Side-chain swaps in a nanobody against bacterial holo-[acyl-carrier-protein] synthase

The target is bacterial holo-[acyl-carrier-protein] synthase, the enzyme that attaches the phosphopantetheine arm to acyl carrier protein.

Its sequence is: MIIGLGIDIVEIARLRATLQRSGQRFLDYVFTPAEQSAAPESERQRYAYFAARWAAKEALSKALGCGIGAKCAFKEIEVQNNELGKPDLALSGQAAATAAELGIKRLHLSLSHERDYACAVTIAEN

The binder is a nanobody of 114 residues, which starts as: QVQLQESGGGLVQAGGSLRLSCAASGSTSSIKSMGWYRQAPGKQREFVAISYKGKNYYAGSVKGRFTISRDNAKNTVYLQMNSLEPEDTAVYYCNVATEDGFYWGQGTQVTVSA

This is the structural model for those sequences.
């Protein structure tokens, strides 16, 4: 049974502006070291990469029904790619506890982006 | 930087038990949570159990059969797996969350035969 669904859309230019304003502090607030290490070298691809993962974390928090905050923090969510490049979610800390309390057994993630936008959808199943 | 060493996997008959352990070393003072995930052939990696802020949380499929415990002095997390079923066959991964992010072990194979 689907017990949660979340969607989020991030304008890539807005991510770029936030990064220009806040620099490494923004990256460290939202993204794990592994996510930062795996980012593409190309600046344009890098902004899209981070925008998609930002959207993924927002979408996940909406699927949990709580938003980003005390029950689900950005750094408690990690977006990972498998060998085929398919993105997947891992939760830890309070975010994992929140998901367990809701009876969630599986999380599904899909990412997409165009020139100007990145988006993410998360489905939570029991 | 945290390094994880998993052990305790193996082959067991249905109804049997195994105990997994995962020792963390390195920069362990910032560890917030320790837990376990698993990945069965052809399936996505799934949550199994987590120890966080003195509480233990379990996936519904293992609740009542698996017990997570944590020895903070040794920075070690354990997973006692009882009443094992063939559906529990998977690679089990240790997961540790710190202030800086996530760390994963190499995985240990658990195989449950009918």
């Amino acid at each position: 049974m689907i017990i949660g669904l979340g969607i989020d859309i991030v304008e890539i230019a807005r991510l770029r502006a936030t990064l220009q304003r806040s620099g490494q502090r923004f990256l460290d607030y939202v993204f794990t070291p592994a996510e930062q290490s795996a980012a593409p070298e190309s600046e344009r691809q890098r902004y899209a990469y981070f925008a998609a993962r930002w959207a993924a974390k927002e979408a996940l928090s909406k699927a949990l029904g709580c938003g980003i905050g005390a029950k689900c923090a950005f750094k408690e969510i990690e977006v990972q790619n498998n060998e085929l490049g398919k993105p997947d979610l891992a939760l830890s800390g309070q975010a994992a506890a929140t998901a367990a309390e809701l009876g969630i057994k599986r999380l599904h993630l899909s990412l997409s982006h165009e020139r100007d936008y990145a988006c993410a959808v998360t489905i939570a199943e029991n | 930087q945290v390094q994880l060493q998993e052990s305790g996997g193996g082959l067991v008959q249905a109804g049997g038990s195994l105990r997994l352990s995962c020792a963390a070393s390195g920069s362990t003072s910032s560890i917030k949570s320790m837990g376990w995930y698993r990945q069965a052939p052809g399936k996505q990696r799934e949550f199994v159990a987590i120890s966080y802020k003195g509480k233990n949380y379990y996936a519904g499929s293992v609740k009542g059969r698996f017990t997570i415990s944590r020895d903070n002095a040794k920075n070690t997390v354990y997973l006692q797996m009882n009443s094992l079923e063939p559906e529990d066959t998977a690679v089990y991964y240790c997961n540790v969350a710190t202030e800086d992010g996530f760390y994963w072990g190499q995985g240990t194979q658990v195989t449950v035969s009918a």

The site considered here spans strands, helices and loops of the target. The strands bear Glu78, Gln80, Asp88 to Leu91, Lys105, Arg106 and His108, and a loop at Ser92 and Gly93 leads into a helix bearing Gln94, Ala96, Ala97, Ala100 and Glu101. Thr32 to Ala34 lie nearby.

All structures here are predictions, and every verdict on binding is computed from their interfaces rather than measured. Each round makes one swap in the running best, initially the starting design. Residues are numbered sequentially along each chain, not by an antibody scheme.

1. The first swap, A97Q, lengthens a CDR3 alanine whose contacts are unknown, since the starting design has no reliable placement on the target. It is predicted to impair binding. The variant cannot be placed reliably either, so no contact explains the loss.

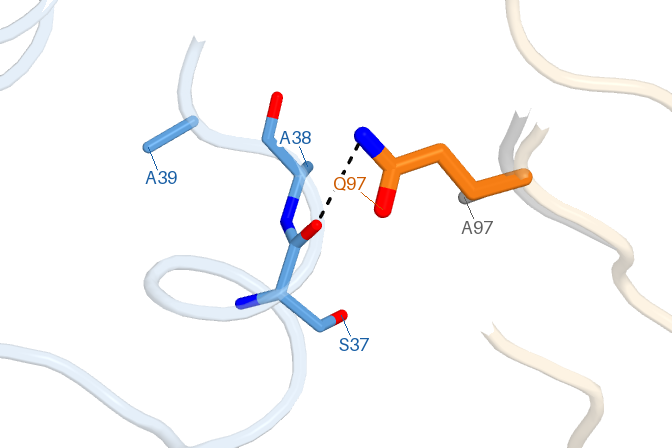
A97Q near target Ser37, Ala38 and Ala39, with the old binder overlaid on the new pose; in the close-ups the old side chain is gray, the new one orange and target residues blue. These views use one predicted model apiece and draw its polar contacts as dashes; some don't hold up in repeat predictions, and the text doesn't count them.

2. A97H gives the same binder alanine, still without known partners, an imidazole ring. This too is predicted to impair binding, and the pose remains uncertain. Since glutamine and histidine both fare worse, the position may favor a small side chain.

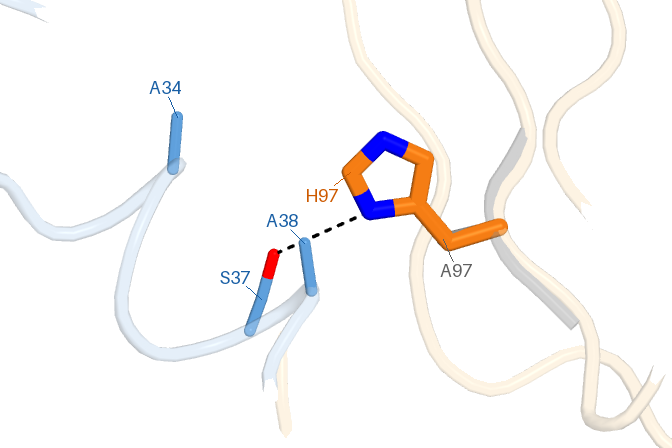
A97H near target Ala34, Ser37 and Ala38, with the old binder overlaid on the new pose.

3. F102Y adds a hydroxyl to the binder's CDR3 Phe102, which has no assignable contacts. The prediction is that binding is impaired. No dependable pose emerges, leaving the cause open.

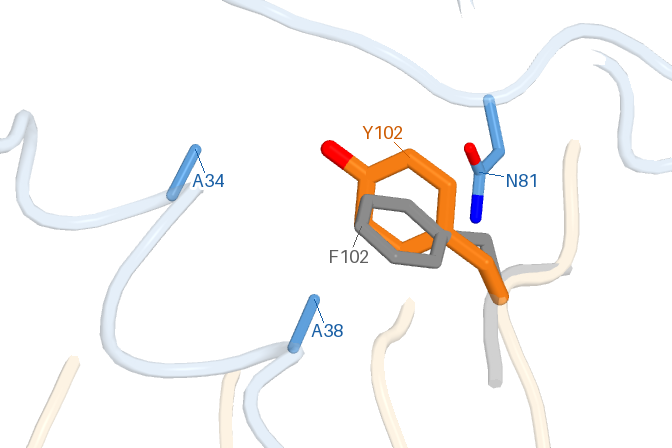
F102Y near target Ala34, Ala38 and Asn81, with the old binder overlaid on the new pose.

4. Y58F removes the hydroxyl from the binder's Tyr58, a CDR2 residue with no established partner. Predicted binding is essentially unchanged, and the starting design stays the running best. With the pose still unresolved, this says little about the hydroxyl's role.

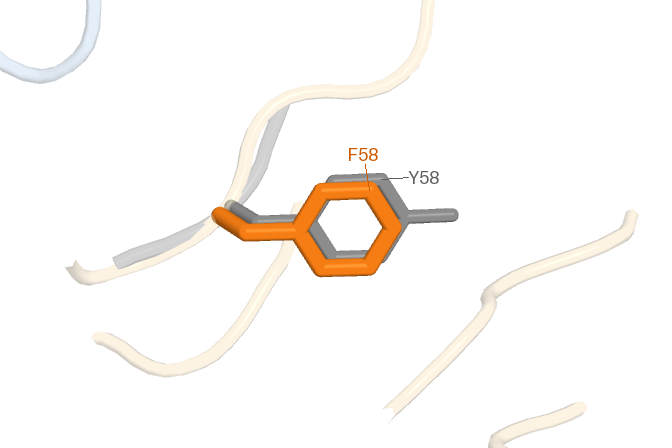
Y58F, with no target residue close enough to draw.

5. N95G strips the side chain from the binder's Asn95, at the base of CDR3, where contacts are likewise unknown. The swap is predicted to impair binding. The complex stays ill defined; glycine may loosen the loop, but no contact supports that reading.

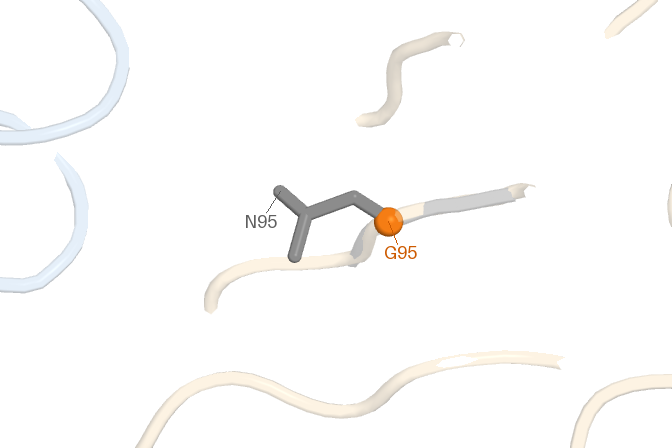
N95G, with the old binder overlaid on the new pose and no target residue within drawing range.

6. F102I replaces the binder's Phe102, still without defined contacts, with a branched aliphatic residue. It is predicted to improve binding greatly and becomes the running best. A credible pose now appears, in which Ile102 rests against target Glu78, Ala90, Leu91 and Ser92 and makes backbone hydrogen bonds to Glu78 and Gln80. A compact hydrophobic group probably fits this strand surface better than the ring of phenylalanine or tyrosine, letting the main chain approach its partners.

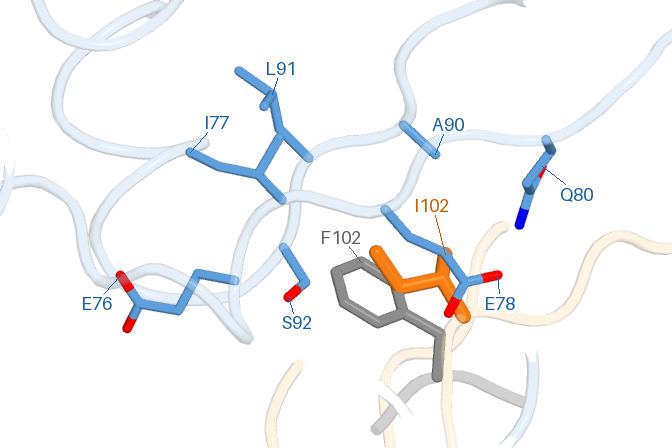
F102I among target Glu78, Gln80, Ala90, Leu91 and Ser92.

7. In the design carrying Ile102, I50F enlarges a CDR2 isoleucine that only grazes target Gly93 and Ala96. Binding is predicted to be impaired. The ring packs against target Ala96 and Ala97, but the pose shifts. The binder gains hydrogen bonds from Tyr37 to the target's Leu91 backbone and from Tyr52 to target Gln94. Its Gln44 trades a hydrogen bond and packing with target His108 for packing on Asp88, and its Glu46 leaves target Lys105. The extra bulk seems to displace framework contacts worth more than the new ones.

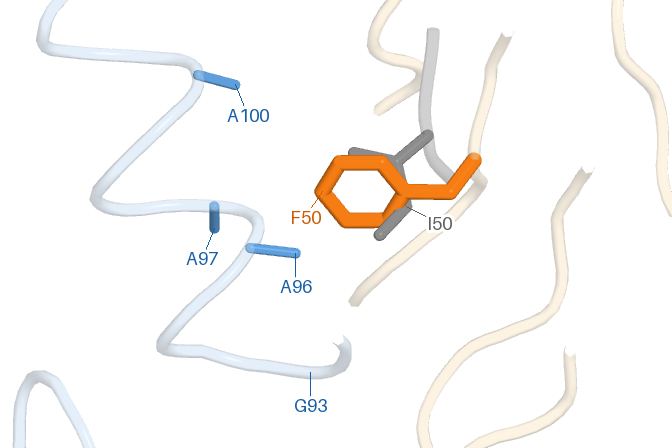
I50F beside target Gly93, Ala96, Ala97 and Ala100.

8. I50D puts a carboxylate in place of the binder's Ile50, at its light contact with target Gly93 and Ala96. The swap is predicted to impair binding severely, and the pose becomes unreliable. Glycine and alanine offer no countercharge, so shielding an acid from water here is probably costly.

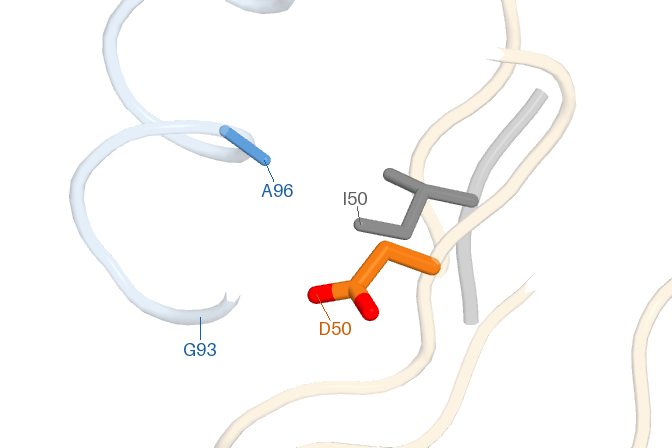
I50D beside target Gly93 and Ala96.

9. The binder's Tyr57, in CDR2, lies against Ala97, Ala100 and Glu101 of the target helix, and Y57I exchanges its ring for a shorter, branched group. A large impairment of binding is predicted. No trustworthy pose remains. Alanines leave a helix face fairly flat, and a broad ring plausibly covers it better than isoleucine can.

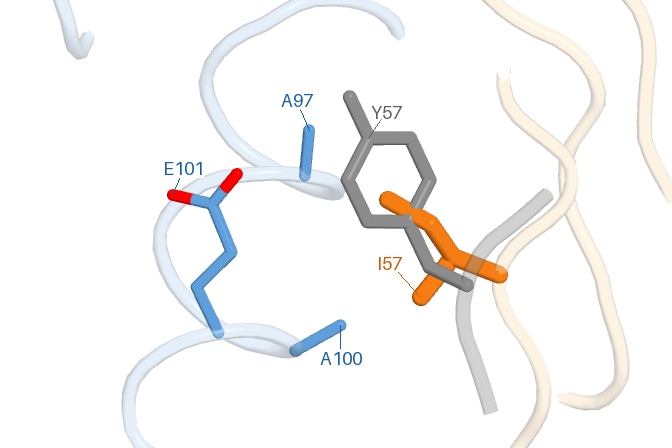
Y57I opposite target Ala97, Ala100 and Glu101.

10. G101S adds a small polar side chain to a CDR3 glycine that brushes target Thr32 and Glu78. It is predicted to impair binding. The serine packs against target Pro33, and binder Tyr37 gains a hydrogen bond to the target's Leu91 backbone. However, the binder's Gln44, Glu46 and Ala97 lose their packing on target His108, Arg106 and Ser92, respectively. Glycine may allow a close seating of the loop that even serine disturbs.

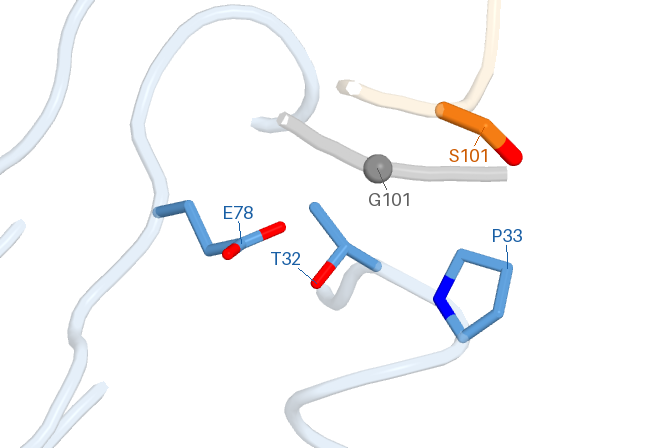
G101S near target Thr32, Pro33 and Glu78.

11. The binder's Ser33, in CDR1, hydrogen-bonds to the backbone of target Gly93, and S33K substitutes a long cationic chain. This is predicted to impair binding sharply. The variant has no settled placement, perhaps because lysine is too large for so close an approach to the target's main chain.

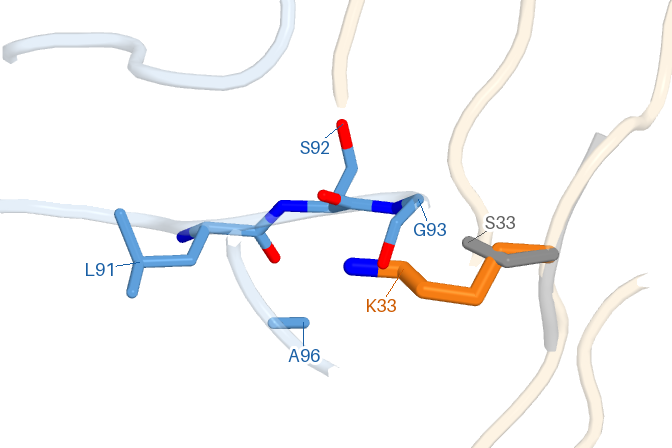
S33K overlaid on the earlier pose, near target Leu91, Ser92, Gly93 and Ala96.

12. E99K reverses the charge of the binder's Glu99, a CDR3 residue in marginal contact with target Pro33. Binding is predicted to be heavily impaired, and the pose is no longer dependable. So slight a contact does not explain this. Longer-range electrostatics may contribute, as the target's Glu76 and Glu78 make part of the site acidic.

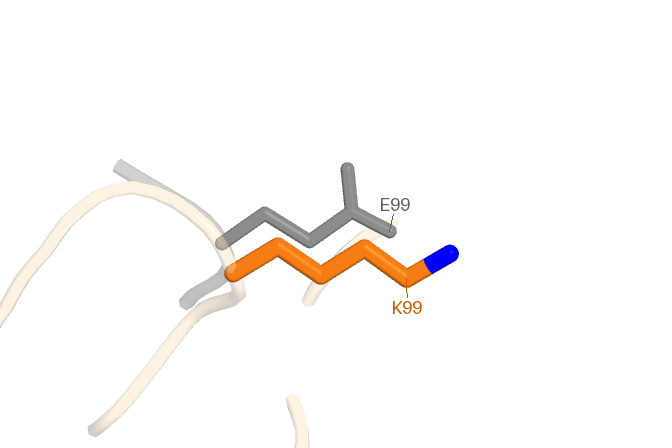
E99K overlaid on the earlier pose, with no target residue near enough to show.

13. I50T keeps the β-branch of the binder's Ile50, which skims target Gly93 and Ala96, but makes it smaller and polar. The swap is predicted to impair binding greatly, leaving no convincing pose. Aspartate and threonine both cost more than phenylalanine, which suggests that the position needs hydrophobicity first and moderate size second.

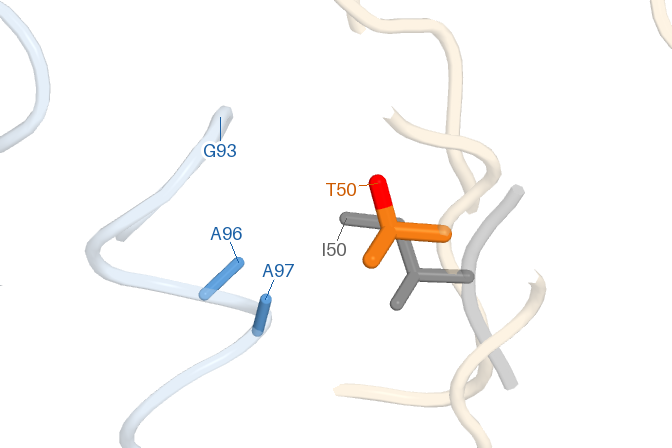
I50T beside target Gly93, Ala96 and Ala97.

14. Y57R offers arginine in place of the binder tyrosine that covers target Ala97, Ala100 and Glu101. The predicted result is a severe impairment of binding. Although arginine could in principle pair with that glutamate, no reliable pose forms. As with isoleucine, the likely deficit is the loss of a rigid aromatic face against the helix.

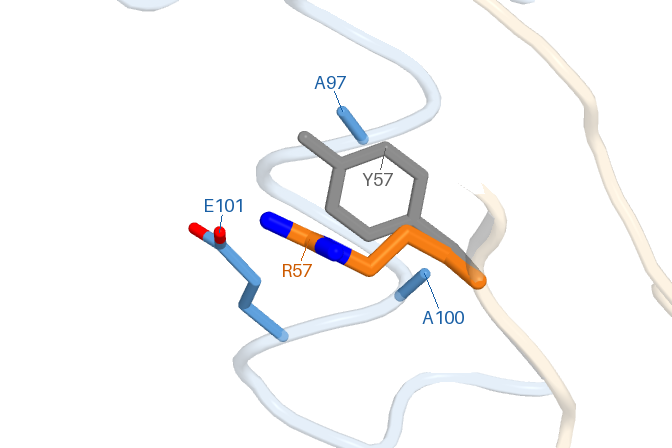
Y57R overlaid on the earlier pose, opposite target Ala97, Ala100 and Glu101.

15. Y52W widens the aromatic ring of the binder's Tyr52, which sits in CDR2 against target Gly93 and Gln94. It is predicted to improve binding substantially, and the design carrying both Ile102 and Trp52 becomes the running best. Tryptophan keeps the same two partners. Elsewhere, binder Arg45 gains a salt bridge with target Asp88, while binder Trp104 stops packing on target Ala90. The indole may cover the exposed backbone at the glycine more fully, though the benefit could also come through the new salt bridge.

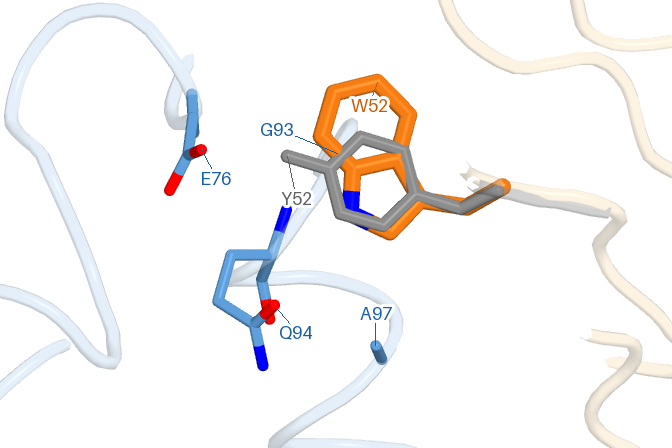
Y52W with target Glu76, Gly93, Gln94 and Ala97.

16. N95K lengthens and charges the binder's Asn95, which in the running best makes faint contact with target Leu91. It is predicted to impair binding drastically, and the binder can no longer be placed with confidence. Lysine may crowd the interface or bury its charge. Glycine also fared worse, in the starting design, so asparagine may support the base of CDR3.

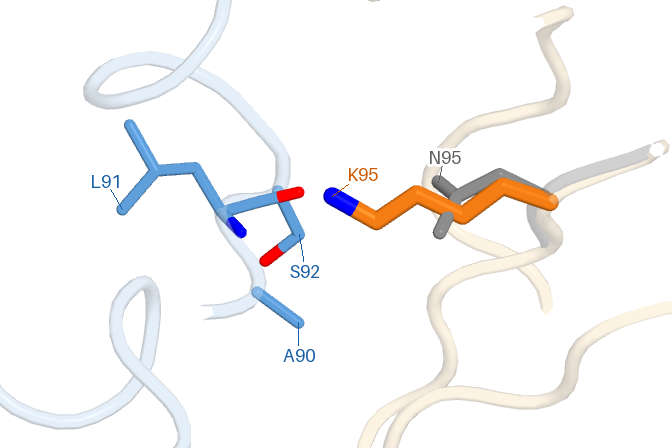
N95K overlaid on the earlier pose, near target Ala90, Leu91 and Ser92.

17. I102T makes the binder's Ile102 smaller and polar where it packs against target Glu78, Ala90, Leu91 and Ser92 and has backbone hydrogen bonds to Glu78 and Gln80. A major impairment of binding is predicted. The binder adopts another pose, with the threonine only just reaching target Ala38. Branching alone appears insufficient: the site seems to need isoleucine's nonpolar bulk, without the breadth of a ring.

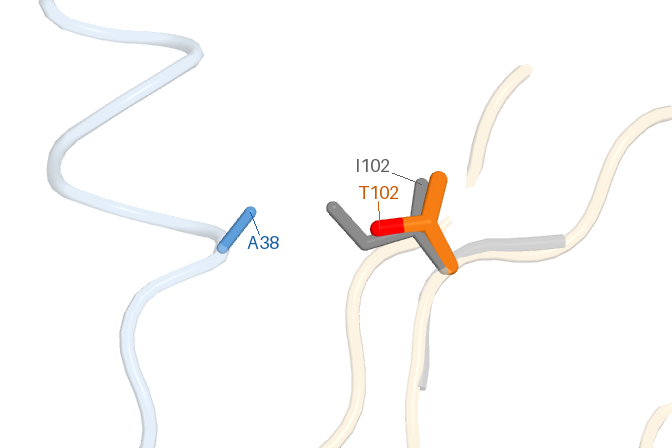
I102T near target Ala38, with the old binder overlaid on the new pose.

18. S33T adds a methyl group to the binder serine that hydrogen-bonds to the target's Gly93 backbone. Binding is predicted to be strongly impaired, and no firm pose survives. Threonine retains the hydroxyl, so this result and the lysine one together suggest a tight limit on space.

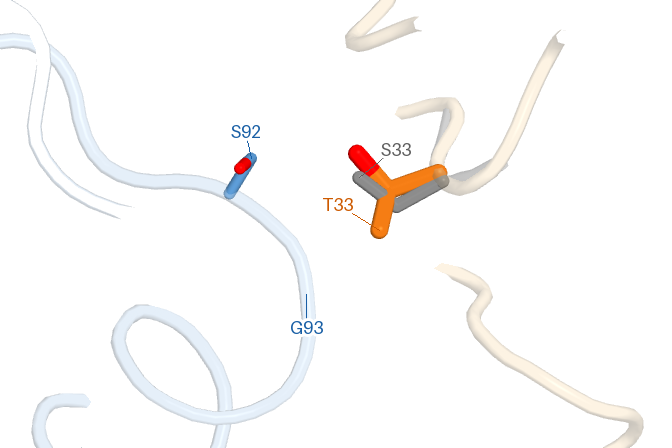
S33T overlaid on the earlier pose, near target Ser92 and Gly93.

The overall best design carries F102I and Y52W. It is predicted to bind far better than the start, with a modelled interface of moderate confidence.

Its sequence is: QVQLQESGGGLVQAGGSLRLSCAASGSTSSIKSMGWYRQAPGKQREFVAISWKGKNYYAGSVKGRFTISRDNAKNTVYLQMNSLEPEDTAVYYCNVATEDGIYWGQGTQVTVSA

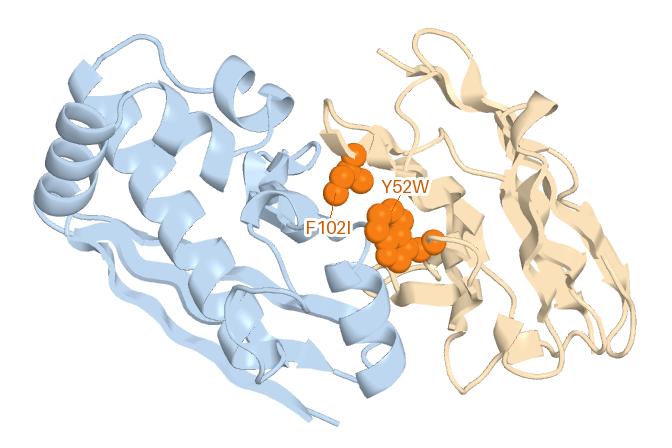
The final complex, with the target in pale blue, the binder in pale orange and the side chains changed by F102I and Y52W as orange spheres.

Against this target, the predictions favor a binder that matches shape closely. Position 102 is best served by a compact aliphatic side chain on the target strands around Ala90 and Leu91. Aromatic faces suit the helix and the loop before it, with tryptophan at binder position 52 over target Gly93 and Gln94, and tyrosine at 57 over target Ala97, Ala100 and Glu101. The binder does best with serine at 33 for the backbone hydrogen bond, a medium-sized hydrophobe at 50, asparagine at 95, glutamate at 99, and small residues at 97 and 101.

Other modelled contacts are not tested by any swap. Binder Arg45 and Glu46 form salt bridges with target Asp88 and Arg106, and binder Gln44 and Trp104 hydrogen-bond to target His108 and Gln80. Binder Phe47 and Asp100 pair their backbones with target Lys105 and Ala34, and binder Phe47 and Ala59 pack against that lysine.

The predictions argue against polar side chains at binder positions 50 and 102, rings at either, loss of the ring at 57, added bulk at 33, 97 or 101, and lysine at 95 or 99.